A methionine on one helix of the target draws much of the binder's attention at this site. Its side chain is long, flexible and greasy, which makes it a natural partner for hydrophobic side chains. Around it lie charged and polar neighbours, among them an arginine, an aspartate and a histidine, so a binder has to satisfy both kinds of chemistry. The target is a DUF2188 family protein from Rhodanobacteraceae, and the sequence shown may be one domain of it. Everything below, structures and outcomes alike, was computed by a structural model; the effects are likely, but nobody has verified them by experiment.

Target sequence: MSDEVVIYIAPPSTTRGQWRVRSDGRKEEQRADEKSAVAFAADHARMVLNAGGTAVVKIERADGSWETLRI

Starting binder, a 79-residue minibinder: SSEEIIKELARIIRKQYGLSIKNAIKMAKYLKKHPDLLVFVFIDEEEYNRVKKVLESISKKELIKILDKVLKILEKEEQ

Co-folded model of the target and the binder:
Amino acid sequence: MSDEVVIYIAPPSTTRGQWRVRSDGRKEEQRADEKSAVAFAADHARMVLNAGGTAVVKIERADGSWETLRI
Amino acid sequence: SSEEIIKELARIIRKQYGLSIKNAIKMAKYLKKHPDLLVFVFIDEEEYNRVKKVLESISKKELIKILDKVLKILEKEEQ
């Protein structure tokens, strides 16, 4: 990683689908609900931030916009 | 071997996020508290595959011991 770690959270594509969490070329992770996906992404971001790096978490909302979550 | 894995983890922690030695120590300390987060250290699939078998075969308690040794390597490098 060079600069900022950006972690993306996306809602399921289907009603039965999983929430999706990804960052910079990393294998996409899946979680059953929004709360779990946010917790997973926040854990990643906090690890980076705690070590003095920079990280941001973004969540895709129903209208297709991206919201930056406060970690 | 275990020694090779420990050295590899120390290298990955230093390089994966561009951390100073001081910040790599902080990350290693955090990973000891939250060992399930180790997945976030592996971006490169080849690096992951090299350490994967050992990590999959050990308990969380053993992983914490490995991370403690990683931390000691990093602390030694800081000196």
């Amino acid at each position: 990683m060079s600069d900022e770690v950006v972690i993306y959270i996306a809602p399921p594509s289907t009603t039965r689908g999983q929430w999706r969490v990804r960052s910079d070329g990393r294998k996409e992770e899946q979680r059953a609900d929004e709360k779990s996906a946010v917790a997973f992404a926040a854990d990643h971001a906090r690890m980076v931030l705690n070590a003095g790096g920079t990280a941001v978490v973004k969540i895709e909302r129903a209208d297709g916009s991206w919201e930056t979550l406060r970690i | 071997s275990s020694e090779e894995i420990i050295k590899e983890l120390a290298r990955i922690i230093r390089k994966q996020y561009g951390l100073s030695i001081k910040n790599a120590i902080k990350m290693a300390k955090y990973l000891k508290k939250h060992p399930d987060l180790l997945v976030f250290v592996f971006i490169d699939e080849e690096e992951y595959n090299r350490v994967k078998k050992v990590l999959e075969s050990i308990s969380k308690k053993e992983l914490i011991k490995i991370l403690d040794k990683v931390l000691k390597i990093l602390e030694k490098e800081e000196q």

The methionine is Met47 of the target. In the starting design, the binder's Tyr17, Met27, Tyr30, Leu31, Leu37 and Phe40 all packed against it. Tyr17, on the first helix, also touched the target's Val5 and Val48 and hydrogen-bonded to its Arg26 and His44. On the second helix, Asn23 and Lys26 lay against the target's Ala51. Each variant below was compared with the reference, meaning the best design so far, and replaced it only if it ranked higher.

The first variant carried p.Leu19Val, p.Asn23Arg and p.Leu37Glu. It ranked lower, and the starting design stayed the reference. Leu19, in a loop, had only grazed the target's Ala51; Asn23 had packed on Ala51 and Gly52, and Leu37 on Asp43 and Met47. The model could not place the variant with confidence, so no new contacts can be read. Glutamate beside the target's Asp43 probably brought like charges together, though the edits were not tested apart.

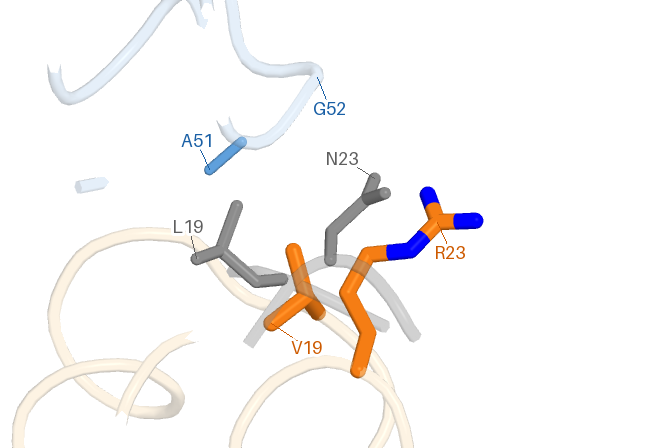
Edits p.Asn23Arg and p.Leu19Val laid onto the earlier design's pose, near target Ala51 and Gly52, with the old side chains gray, the new ones orange and the target's residues blue. In every panel, a dashed line is a polar contact in that particular model; the text goes by what most predictions agree on, which may be fewer bonds.

Next came p.Tyr17Gly, p.Tyr30Arg and p.Leu37Ala. Predicted affinity decreased sharply, and the reference was kept. Tyr17 had given packing and hydrogen bonds together, while Tyr30 had covered the target's Met47 and Asn50. No trustworthy placement emerged for the variant. A plausible reading is that too much hydrophobic surface was removed at once, but the share of each edit is unknown.

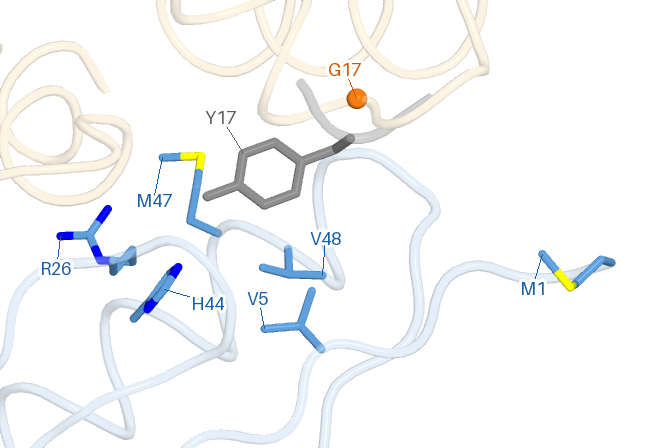
Edit p.Tyr17Gly on the binder, near target Val5, Arg26, His44, Met47 and Val48.

The following variant combined p.Gln16Asn, p.Lys29Leu and p.His34Lys. The modelled interaction became much stronger, and this variant became the reference. None of the old residues had held a steady contact. Now the backbone of Asn16 hydrogen-bonded to the target's Arg26, and Lys34, in a loop, formed a salt bridge with the target's Asp43, a pairing that opposite charges favour. Leu29 still touched nothing steadily. Elsewhere, Tyr17 gained a backbone-to-backbone hydrogen bond with the target's Asp3 and packing on Arg26 but lost Met47, Met27 reached Val48, and the backbones of Phe40 and Phe42 let go of Arg26. The gain belongs to the set, not to any one edit.

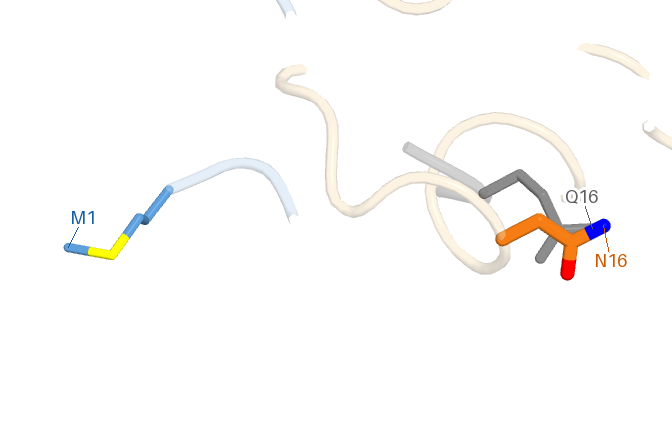
Edit p.Gln16Asn on the binder's first helix, near target Met1.

On that new reference, p.Asp36Glu, p.Lys65Glu and p.Lys76Ala were made together. The variant ranked about level, so it was not carried forward. Asp36 sits on the third helix and the two lysines on the fifth, and none of these positions touched the target steadily before or after. Distance from the interface probably explains the indifference, even with charges reversed or removed.

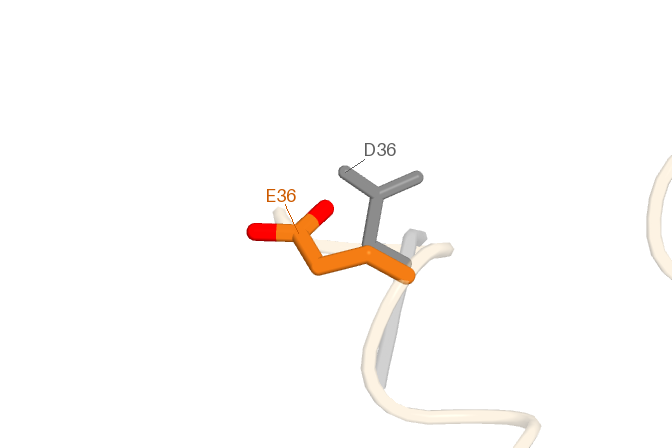
Edit p.Asp36Glu on the binder's third helix, with no target residue close enough to be drawn.

A single edit, p.Leu71Glu, was predicted to be harmless, and the reference did not change. This position is also on the fifth helix, without steady contact as leucine or as glutamate. Swapping grease for charge is a drastic change in chemistry, but here it likely happened too far from the target to matter to the interface.

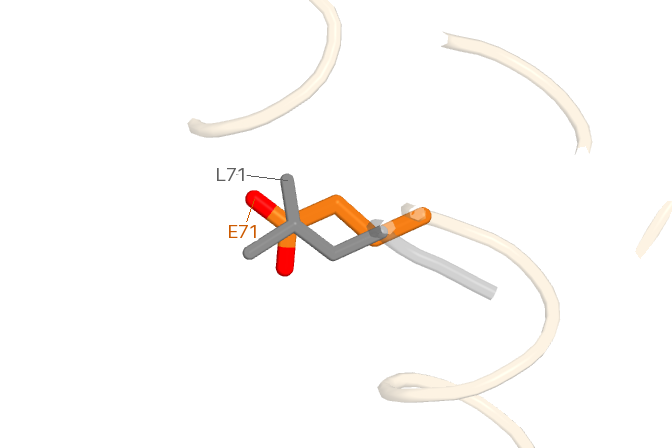
Edit p.Leu71Glu on the binder's fifth helix, with no target residue close enough to be drawn.

Then p.Gly18Met was tried alone, in the loop after the first helix. It was expected to reduce affinity, and the reference stayed in place. Gly18 had shared a backbone-to-backbone hydrogen bond with the target's Ser2. Methionine packed on the target's Met1 instead, and the neighbouring Tyr17 lost its backbone bond with Asp3. The added bulk may have disturbed a close backbone pairing, a cost that the new greasy contact did not repay.

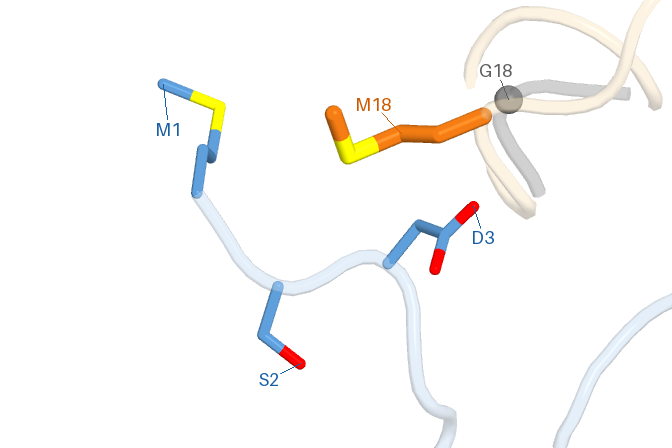
Edit p.Gly18Met in the binder's loop, near target Met1, Ser2 and Asp3.

The next variant held p.Gly18Phe, p.Asn23Val and p.Tyr30Val. It ranked far lower, leaving the reference as it was. Asn23 had been using its side chain to hydrogen-bond to the backbone of the target's Ala51, something valine cannot do. Tyr30 had packed on Met47 and Asn50, and valine offers much less surface. These losses may have contributed, but the edits came together and the model found no reliable placement.

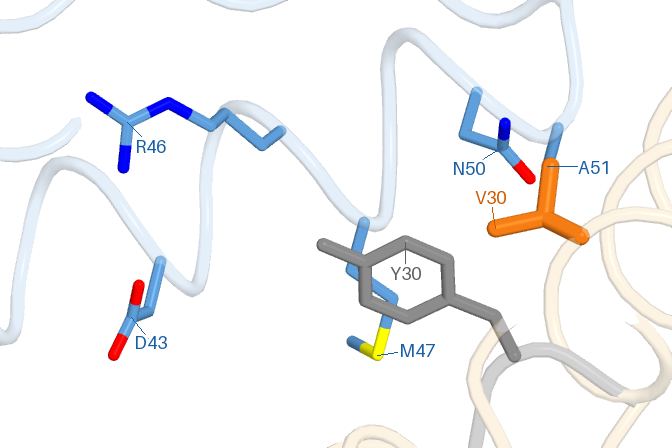
Edit p.Tyr30Val laid onto the earlier design's pose, near target Met47, Asn50 and Ala51.

With p.Arg50Lys, on the fourth helix, the predicted affinity was essentially unchanged and the reference was retained. Neither side chain had a steady target contact, and both carry a positive charge, so a neutral result is unsurprising. Tyr17 did pick up packing on the target's His44, without a visible benefit in the ranking.

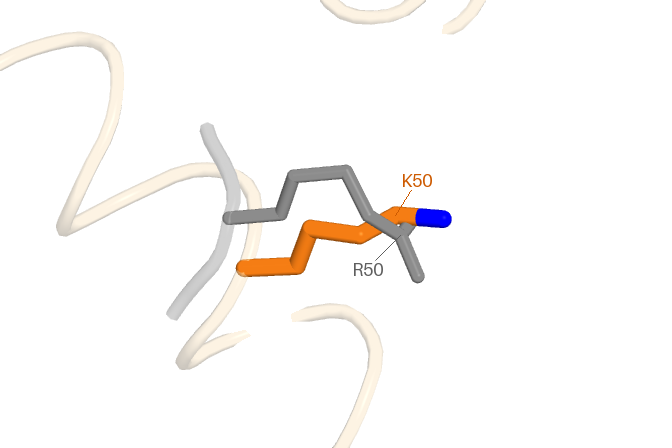
Edit p.Arg50Lys on the binder's fourth helix, with no target residue close enough to be drawn.

Another variant joined p.Tyr17Phe, p.Lys26Arg and p.Leu37Val. The modelled interaction became much weaker, and the reference held. Phenylalanine keeps the aromatic ring of Tyr17 but lacks the hydroxyl, so it cannot replace the side chain's hydrogen bonds to the target's Arg26 and His44. That loss may have mattered. Lys26 had packed on Ala51, and Leu37 on Asp43 and Met47, so their replacements could have contributed too; the new pose was too uncertain to tell.

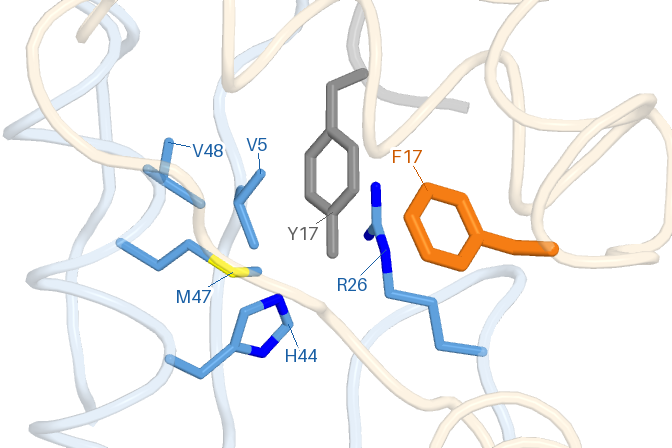
Edit p.Tyr17Phe laid onto the earlier design's pose, near target Val5, Arg26, His44 and Val48.

On its own, p.Leu19Tyr was predicted to be harmful, and it was set aside. Leucine had only brushed the target's Ser2, Ala51 and Gly53, whereas tyrosine packed firmly on all of them. Phe40's backbone also regained its hydrogen bond to Arg26, but Tyr17 lost the backbone bond with Asp3. The larger ring perhaps shifted its surroundings unfavourably; the contacts alone do not settle it. More touching did not mean a better prediction.

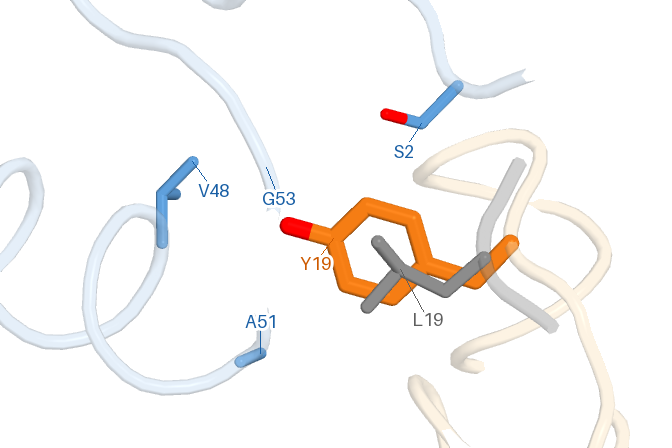
Edit p.Leu19Tyr in the binder's loop, near target Ser2, Ala51 and Gly53.

The next combination was p.Tyr17Leu, p.Gly18Ala and p.Leu31Met. It ranked far lower than the reference, which remained. Leucine at 17 is greasy but has neither an aromatic ring nor a polar group, so it could not have kept the hydrogen bonds to the target's Arg26 and His44. Gly18 had paired with Ser2 through its backbone, and Leu31 had packed on Met47. With no dependable pose, the damage cannot be divided among them.

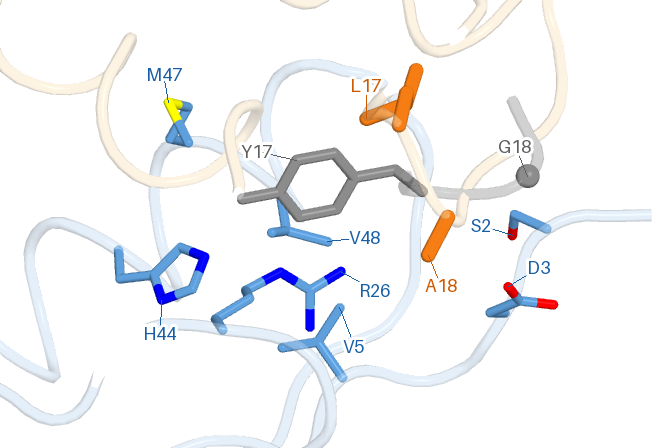
Edits p.Tyr17Leu and p.Gly18Ala laid onto the earlier design's pose, near target Ser2, Asp3, Arg26 and His44.

At position 40 of the binder, on the third helix, p.Phe40Leu was made alone. It was expected to enhance affinity, and it became the reference. The old phenylalanine had packed on the target's own Phe40, His44 and Met47; leucine kept Phe40 and His44 but gave up Met47. Meanwhile Asn16 added a further hydrogen bond to Arg26, and Tyr17 packed on His44. The smaller side chain may have let the rest of the interface settle more favourably.

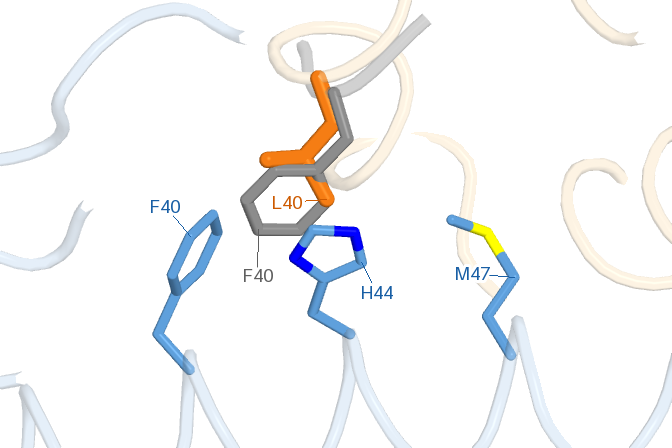
Edit p.Phe40Leu on the binder's third helix, near target Phe40, His44 and Met47.

Against this reference, the edits p.Tyr17Trp, p.Gly18Asn and p.Tyr30Leu were combined. Predicted affinity fell heavily, and the reference stayed. Tyr17 had packed on the target's Val5, Arg26, His44 and Val48 while hydrogen-bonding to His44. Tryptophan is aromatic too, but larger, and may not fit the same space. Gly18 now only skimmed Met1, Ser2 and Asp3, while Tyr30 covered Met47 and Asn50. The variant's placement was unclear, so the cause remains shared.

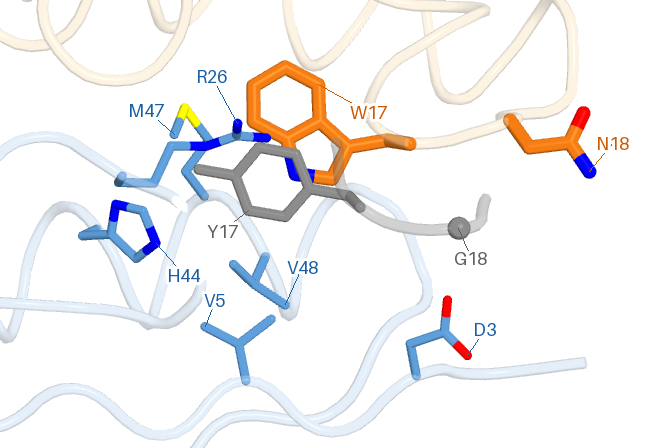
Edits p.Tyr17Trp and p.Gly18Asn on the binder, near target Asp3, Val5, Arg26 and His44.

A further variant brought p.Leu40Phe together with p.Arg50Lys and p.Lys72Glu. It ranked lower, and Leu40 stayed in the reference. Phenylalanine packed on the same target residues as leucine, Phe40 and His44, while positions 50 and 72 had no steady contact either way. The contacts do not explain the drop. It does agree with the earlier preference for leucine at 40, and p.Arg50Lys had been neutral alone, but p.Lys72Glu was never isolated.

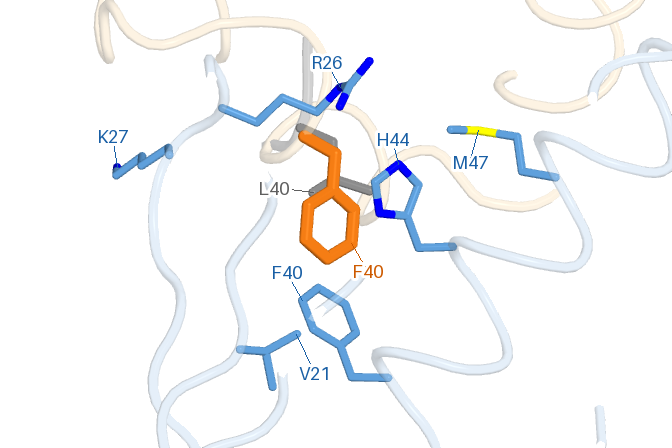
Edit p.Leu40Phe on the binder's third helix, near target Phe40, His44 and Met47.

Position 19 came up again with p.Leu19Ile. The ranking barely moved, and the reference was unchanged. Isoleucine packed on the target's Ser2, where leucine had made only passing contact with Ser2, Ala51 and Gly53. Tyr30 gained the target's Arg46, and Tyr17 lost His44. The two side chains are similar in size and greasiness, which fits the neutral outcome.

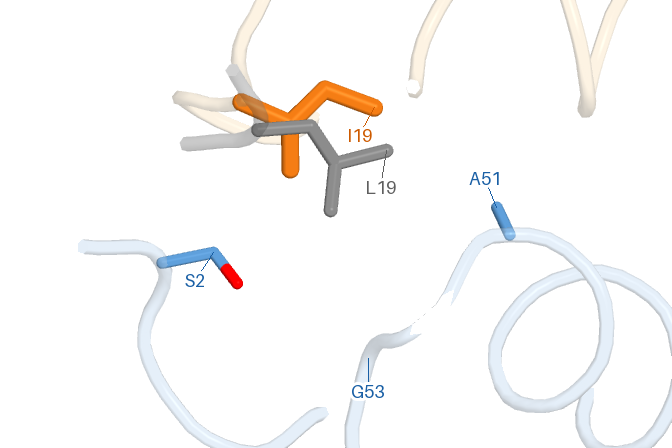
Edit p.Leu19Ile in the binder's loop, near target Ser2, Ala51 and Gly53.

Next, p.Asn16Gln, p.Asn23Phe and p.Leu31Ile were made together. The modelled interaction got weaker, and the reference was kept. Glutamine only grazed Arg26, where asparagine had hydrogen-bonded. Phenylalanine packed on Ala51 and Gly52 but could not keep Asn23's side-chain hydrogen bond to the backbone of Ala51. Isoleucine still packed on Met47. Tyr30 gained Arg46 and Leu37 gained His44, while Tyr17 lost His44. The lost polar contacts are a likely cause, though not a proven one.

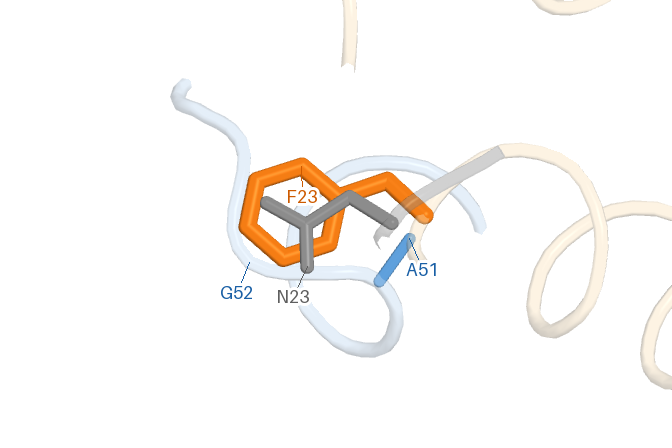
Edit p.Asn23Phe on the binder's second helix, near target Ala51 and Gly52.

The variant with p.Asn16Met, p.Lys26Arg and p.Leu37Gln was predicted to be strongly harmful, and nothing was carried forward. Asn16 had held Arg26 by hydrogen bonds, Lys26 had packed on Ala51, and Leu37 had packed on the target's Phe40, Asp43 and Met47. A greasy side chain replaced a polar one at 16, and the reverse happened at 37, so each may have been mismatched to its surroundings. The model gave no firm pose with which to separate them.

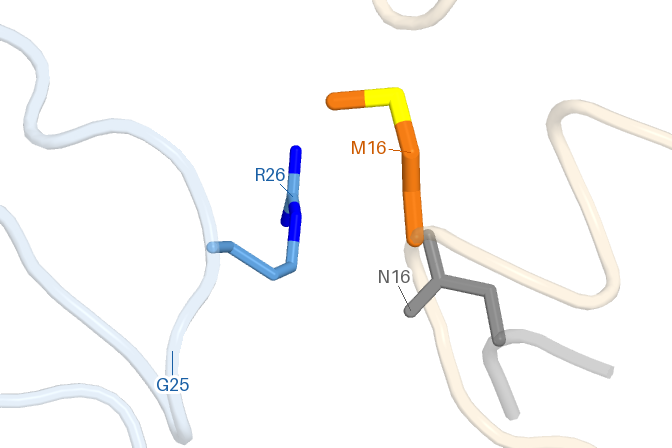
Edit p.Asn16Met on the binder's first helix, near target Gly25 and Arg26.

Alone, p.Tyr17Asn ranked far lower, and the reference stood. Tyrosine had packed on Val5, Arg26, His44 and Val48 and hydrogen-bonded to His44. Asparagine is polar but small and has no ring, so it probably could not cover that surface. The binding pose was no longer predicted with confidence. Here no other edit shared the blame.

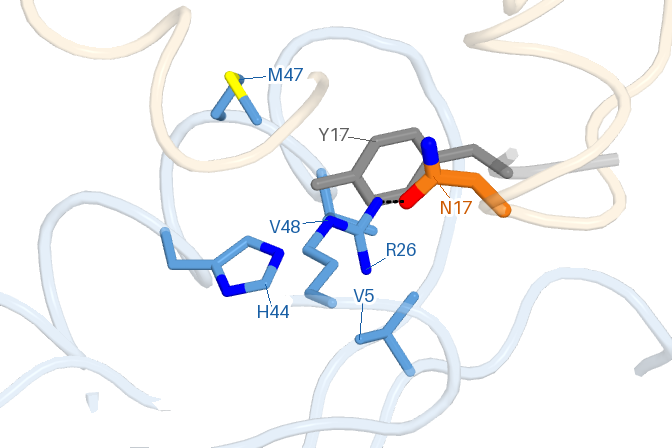
Edit p.Tyr17Asn on the binder's first helix, near target Val5, Arg26, His44 and Val48.

The best design overall was therefore the one that arrived with p.Phe40Leu, also carrying Asn16, Leu29 and Lys34. It was predicted to bind far better than the starting design, with a confidently modelled interface.

Best design: SSEEIIKELARIIRKNYGLSIKNAIKMALYLKKKPDLLVLVFIDEEEYNRVKKVLESISKKELIKILDKVLKILEKEEQ

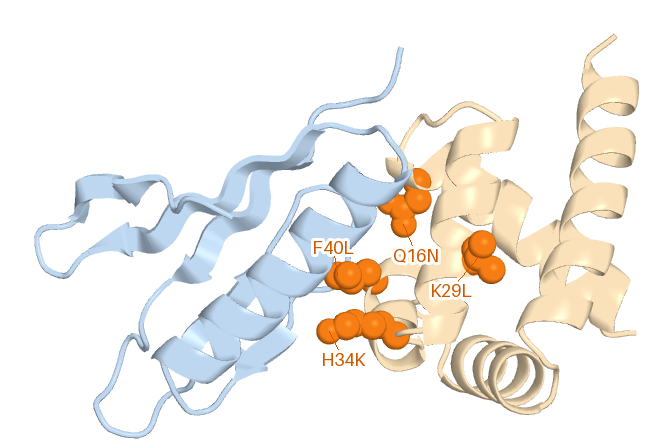
The whole final complex, with the target pale blue, the binder pale orange and the side chains that differ from the start shown as orange spheres.

What the predictions favor at this target is a greasy core with well-placed polar contacts around it. Tyr17 has the clearest support: asparagine alone was strongly harmful there, and glycine, phenylalanine, leucine and tryptophan all appeared in variants that fell far behind. An aromatic side chain that can also hydrogen-bond suits the patch formed by Val5, Arg26, His44 and Val48.

Around Met47, the binder's Met27, Tyr30, Leu31 and Leu37 supply hydrophobic cover. Every variant that changed Tyr30 or Leu37 ranked lower, so keeping them is sensible, but those edits always came in company. The same caution applies to Leu31, and to Asn23 and Lys26 beside Ala51. At position 40, leucine was favored over phenylalanine when tested alone.

For the polar rim, Asn16 opposite Arg26 and a positive charge at 34 opposite Asp43 look worthwhile, though both arrived in a shared improvement. In the loop that follows the first helix, glycine at 18 is the safer choice, since methionine alone did harm. Position 19 accepted isoleucine in place of leucine but not tyrosine.

The things to avoid are shrinking Tyr17, adding bulk in that loop, and, more tentatively, placing charged or polar side chains at 37. Positions away from the target, such as 50 and 71, tolerated change with little predicted effect, so they offer freedom but little leverage on binding.